Q: The target is polyA polymerase from Lachnospiraceae, possibly a single domain: MKLKKNINVQAFLETVKKCDGNVYFKTIEGDQLNLKSLLSQYILVSIIENRELIRNGIIEYSMEADAPMLAQFLE

The starting minibinder is: SIEEDLRRVARLVKRAVSGMGGIPLKDIEVRMESARRARVNYINRGRPEHVLIKVDGTLVNIYVNDGEPAATFANLASAIKSLQTIVDFLQ

Folding the sequences together gives this model.
């Protein structure tokens, strides 16, 4: 699933923090960020200006119970 | 070389940890454990912590303490680029 356009990234990352499972951001080039990690959150924020990378990346989550909270940010 | 690029990744991780955690650079140790394994050690809020960086094939896995990788990069060049961006952002 992809991030919606024009989401509040800080709100998204705060929501990820509340998830029980892992939430991954994966690029087409093969990079994977576990967004539960502060390091990976900094990476995501630092690249937010790269619209092509963000637009072509996908979000995956490890626990279905987390889906309802994340749904508002995904398309 | 792989070892030289890995050392550069480890030094970028040290700078990122310093900026993110407010830890003086002098208090963060980079240890090259092999040509494909580097470790960044520091004290965070009174507790020893580390970042482990492992090259497996072309992949670069970065672990914060234990568990699953915090990040996986397709190769050392991608890792260097992403970490440099964090370091620049923290300036």

Where do they meet?

A: Binder strand 5 pairs with the target strand at Gln32 and Asn34, while binder helices 1 and 2 cover the target's helical Leu38, Leu39, Tyr42, Ile43, Val45 and Ser46. Every structure, gain and loss described here is computed rather than measured.

Q: With the start as the working design, what does A70R+F73W+I86Q do?

A: It is predicted to be severely damaging. No reliable complex emerges. The replacements enlarge strand residues and make binder Ile86, which lies against target Tyr42 and Ile43, polar; either could hurt.

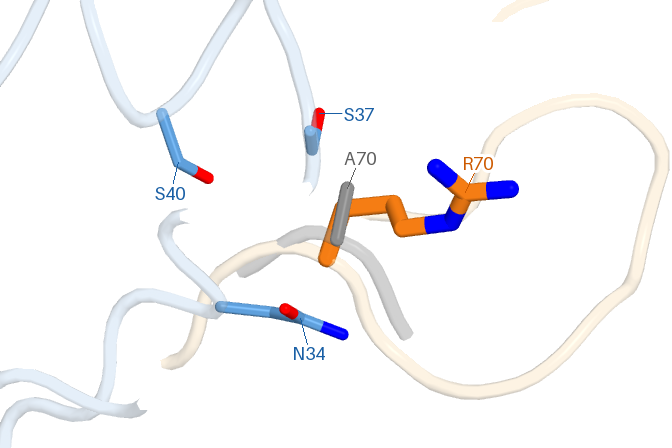
A70R near target Asn34, Ser37 and Ser40, with the old side chain gray, the new orange and target residues blue. Throughout, dashed lines are the polar contacts of just the one model drawn; the text goes by what most predictions agree on, which may be fewer bonds.

Q: And E68I+A70N+T72S?

A: This mutant is expected to be a far weaker binder. Its placement is uncertain, but isoleucine cannot reproduce binder Glu68's hydrogen bonds to target Asn22 and Tyr24.

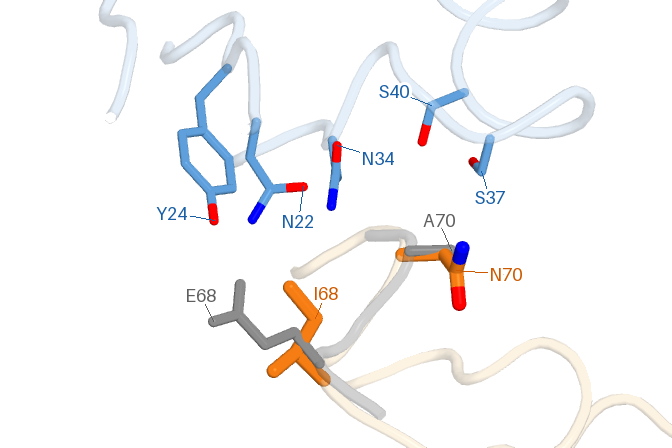
E68I+A70N near target Asn22, Tyr24 and Asn34.

Q: What about E68V+A71Q+A74N?

A: Binding is much less likely, by the model, which finds no convincing arrangement. Losing binder Glu68's carboxylate may again contribute.

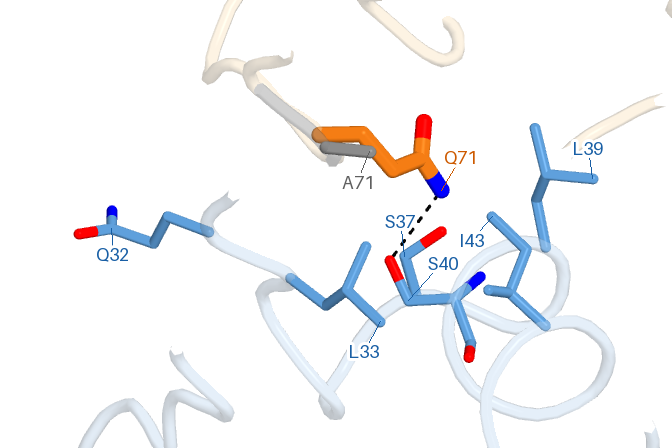
A71Q near target Gln32, Leu33 and Ser40.

Q: How does A71E+I86E fare?

A: It is predicted to be very damaging. There is no dependable structure, though placing negative charges near hydrophobic target residues is plausibly costly.

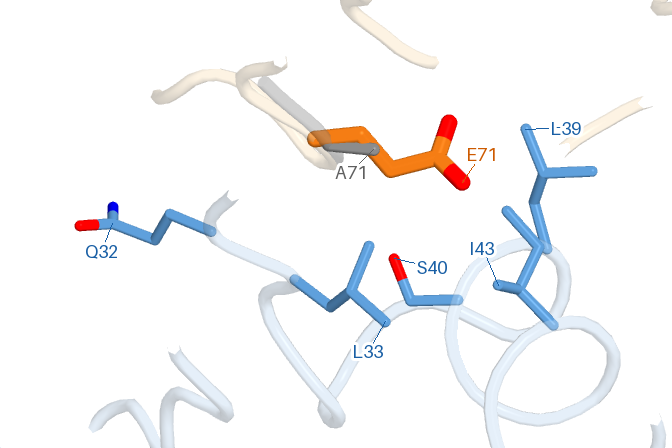
A71E near target Leu33, Leu39 and Ser40.

Q: And A71Q+F73H?

A: A weaker binder is expected. Binder Gln71 reaches target Leu33 and Leu39, and binder Ser82 meets target Ile43, but histidine largely loses phenylalanine's contact with target Asp31. The added packing apparently fails to compensate.

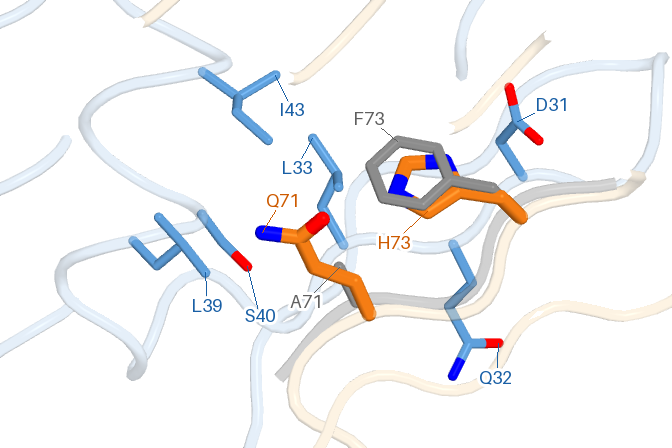
A71Q+F73H near target Asp31, Leu33 and Leu39.

Q: What happens with P69R+F89Y?

A: The pair is predicted to be damaging. Both positions keep their contacts, but binder Glu68 loses its hydrogen bond to target Tyr24, perhaps because removing the neighboring proline loosens the loop.

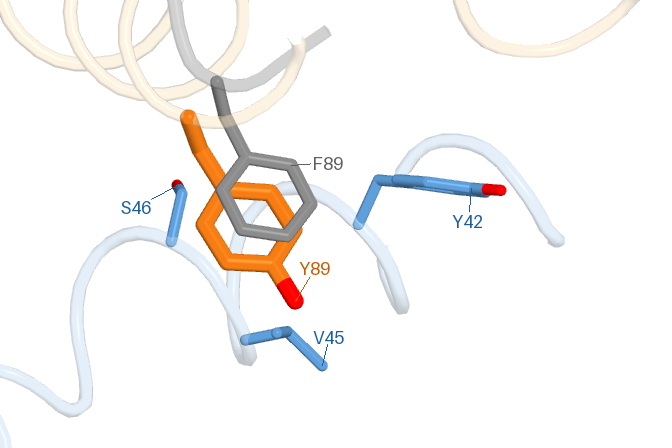
F89Y near target Tyr42, Val45 and Ser46.

Q: And with M20R+E68D?

A: This mutant is far less likely to bind, by the model. Arginine retains target Tyr42 but gives up methionine's packing against Leu38 and Leu39. Aspartate, possibly too short, loses glutamate's hydrogen bonds.

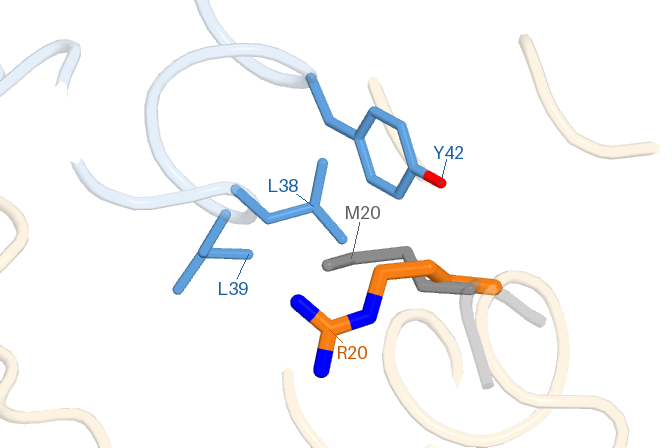
M20R near target Leu38, Leu39 and Tyr42.

Q: What does I62M+A74S+F89I do?

A: It is expected to bind much more weakly. Methionine gains target Leu39 and serine adds a hydrogen bond to target Asp31. However, binder position 89 loses target Val45, and binder Phe73 leaves Asp31, suggesting that aromatic packing matters more.

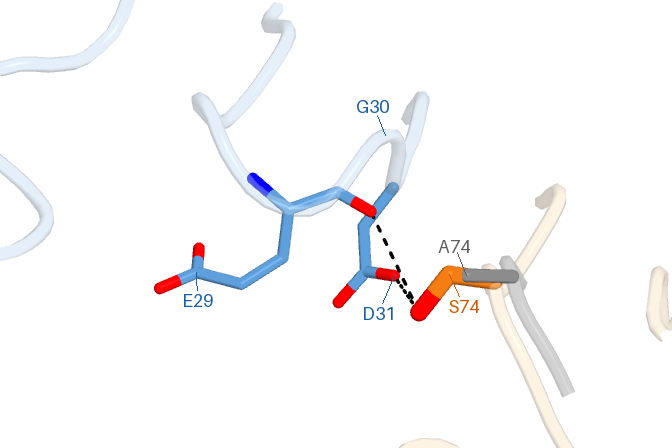
A74S near target Glu29, Gly30 and Asp31.

Q: How about T72H+F73G+A74Y?

A: It is predicted to be highly damaging, with no trustworthy placement. Glycine removes binder Phe73's ring and may destabilize the pairing strand.

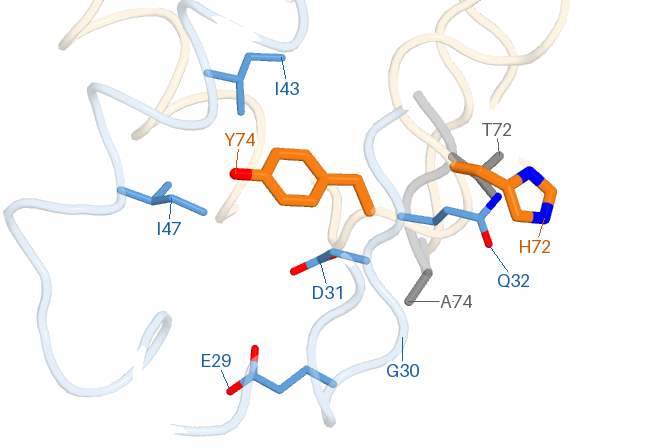
T72H+A74Y near target Gly30, Asp31 and Gln32.

Q: And A70K+A71S+L90I?

A: Binding is less likely, by the model. Binder Ser71 hydrogen-bonds to target Asn34 and Ser40, but position 70 loses its backbone bonds to them. Binder Glu68's bonds also disappear, and position 90 leaves target Tyr42.

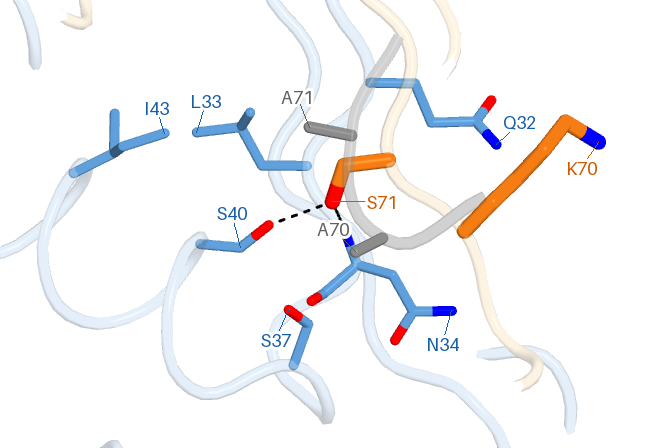
A70K+A71S near target Leu33, Asn34 and Ser40.

Q: What about T72S+A74Q+S78R?

A: It is predicted to be advantageous and becomes the working design. Binder Ser72 preserves strand pairing, while Gln74 adds packing and a hydrogen bond to target Gly30's backbone. Binder Arg78 trades serine's hydrogen bond to target Asp31 for salt bridges with Glu29 and Asp31. Either addition could explain the gain.

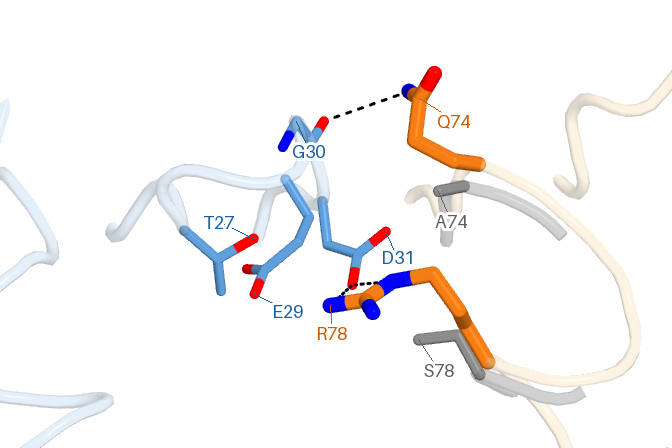
A74Q+S78R near target Glu29, Gly30 and Asp31.

Q: From there, what does M20L+A71G+F73S do?

A: A far weaker binder is expected, and no reliable complex forms. A more flexible strand, stripped of the ring that rests on target Asp31, may be responsible, so leucine cannot be judged separately.

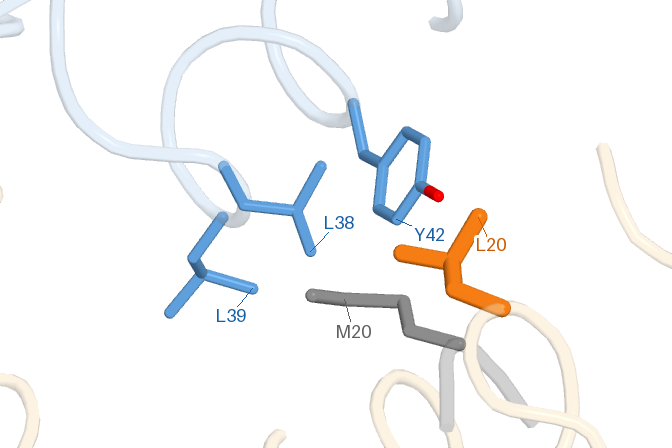
M20L near target Leu38, Leu39 and Tyr42.

Q: And F73H+Q74S?

A: This mutant is predicted to be damaging. Histidine hydrogen-bonds to target Asp31, and serine to the backbone of target Glu29 and Gly30, although binder Arg78 loses its packing against Asp31. These contacts do not clearly explain the decline.

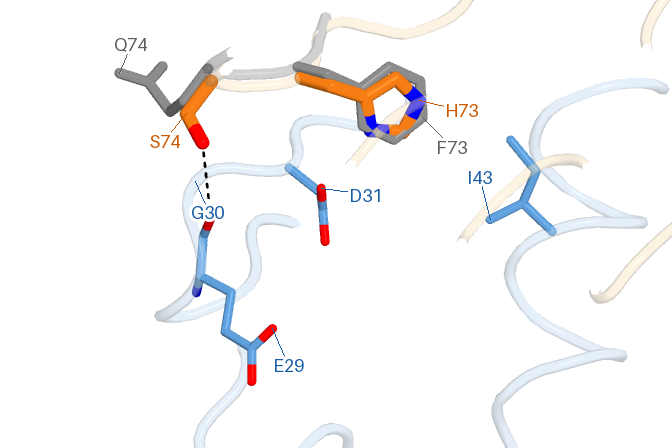
F73H+Q74S near target Glu29, Gly30 and Asp31.

Q: How does A70N+S72K+Q74Y fare?

A: It is much less likely to bind, by the model. Strand pairing survives, but tyrosine exchanges glutamine's hold on target Gly30 for packing against Glu29, and binder Met20 loses target Leu38. That may only partly account for so large a drop.

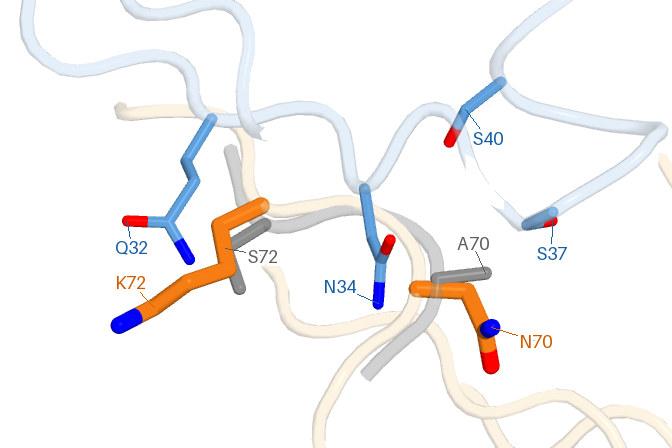
A70N+S72K near target Gln32, Asn34 and Ser37.

Q: And M20R+P48L+S72R?

A: Weaker binding is expected. Binder position 48 has no lasting target contact, and 72 stays paired. As before, binder Arg20 abandons target Leu38 and Leu39 while binder Leu90 loses target Tyr42, suggesting that charge suits this hydrophobic patch poorly.

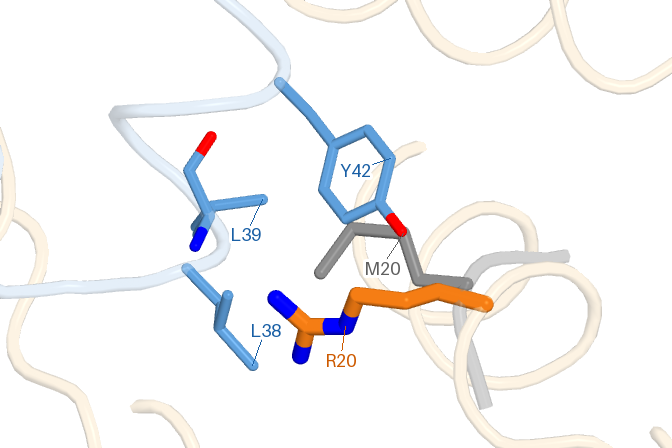
M20R near target Leu38, Leu39 and Tyr42.

Q: What happens with G21H+S72T?

A: The mutant is more likely to bind, by the model, and both replacements carry forward. Binder His21 only grazes target Leu38, and Thr72 keeps the backbone bond to target Gln32. The contacts explain little, though threonine generally favors strands, and replacing glycine may steady helix 1.

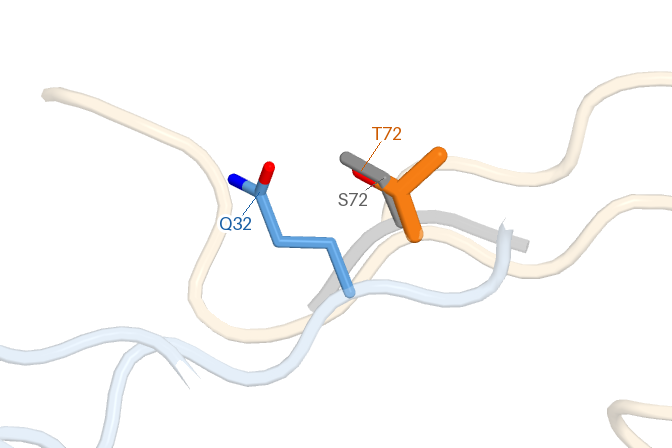
S72T near target Gln32.

Q: And D66G+R78S+I86L?

A: This is expected to be a stronger binder and becomes the working design. Binder Leu86 keeps target Tyr42 and shifts from Ile43 to Ser46. Binder Ser78 trades the salt bridges for a hydrogen bond to target Asp31, while loop position 66 still has no steady contact. Better helix fit or an easier turn could contribute, but neither is isolated.

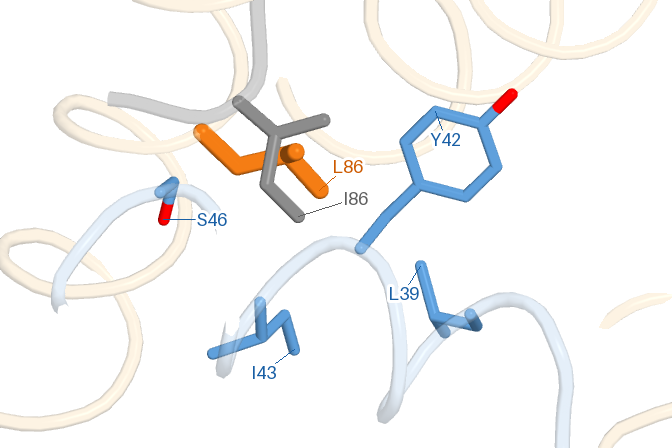
I86L near target Tyr42, Ile43 and Ser46.

Q: Which design is best overall?

A: The one carrying G21H+D66G+A74Q+I86L, with binder Thr72 and Ser78 restored. It has a confidently modelled interface and is expected to be a far stronger binder than the start: SIEEDLRRVARLVKRAVSGMHGIPLKDIEVRMESARRARVNYINRGRPEHVLIKVDGTLVNIYVNGGEPAATFQNLASAIKSLQTLVDFLQ

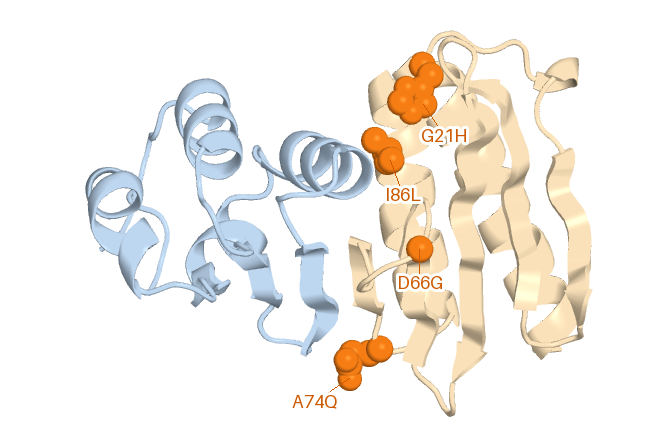
The final complex, with the target pale blue, the binder pale orange and side chains that differ from the start as orange spheres.

Q: What does this target want from a binder?

A: The predictions favor a strand whose Ala70 and Thr72 pair through their backbones with target Asn34 and Gln32, with small Ala71 between them and aromatic Phe73 against target Asp31. Polar binder side chains flank it: Glu68 for target Asn22 and Tyr24, Gln74 for target Gly30, and Ser78 for target Asp31, where salt bridges appear optional.

On the binder's helices they favor hydrophobic Met20 over target Leu38, Leu39 and Tyr42, with binder Thr85, Leu86, Phe89 and Leu90 covering target Tyr42, Val45 and Ser46. They disfavor charge at binder position 20, polarity at 86, larger residues at 70, and replacing Glu68, Ala71 or Phe73, although each preference is inferred from combined replacements.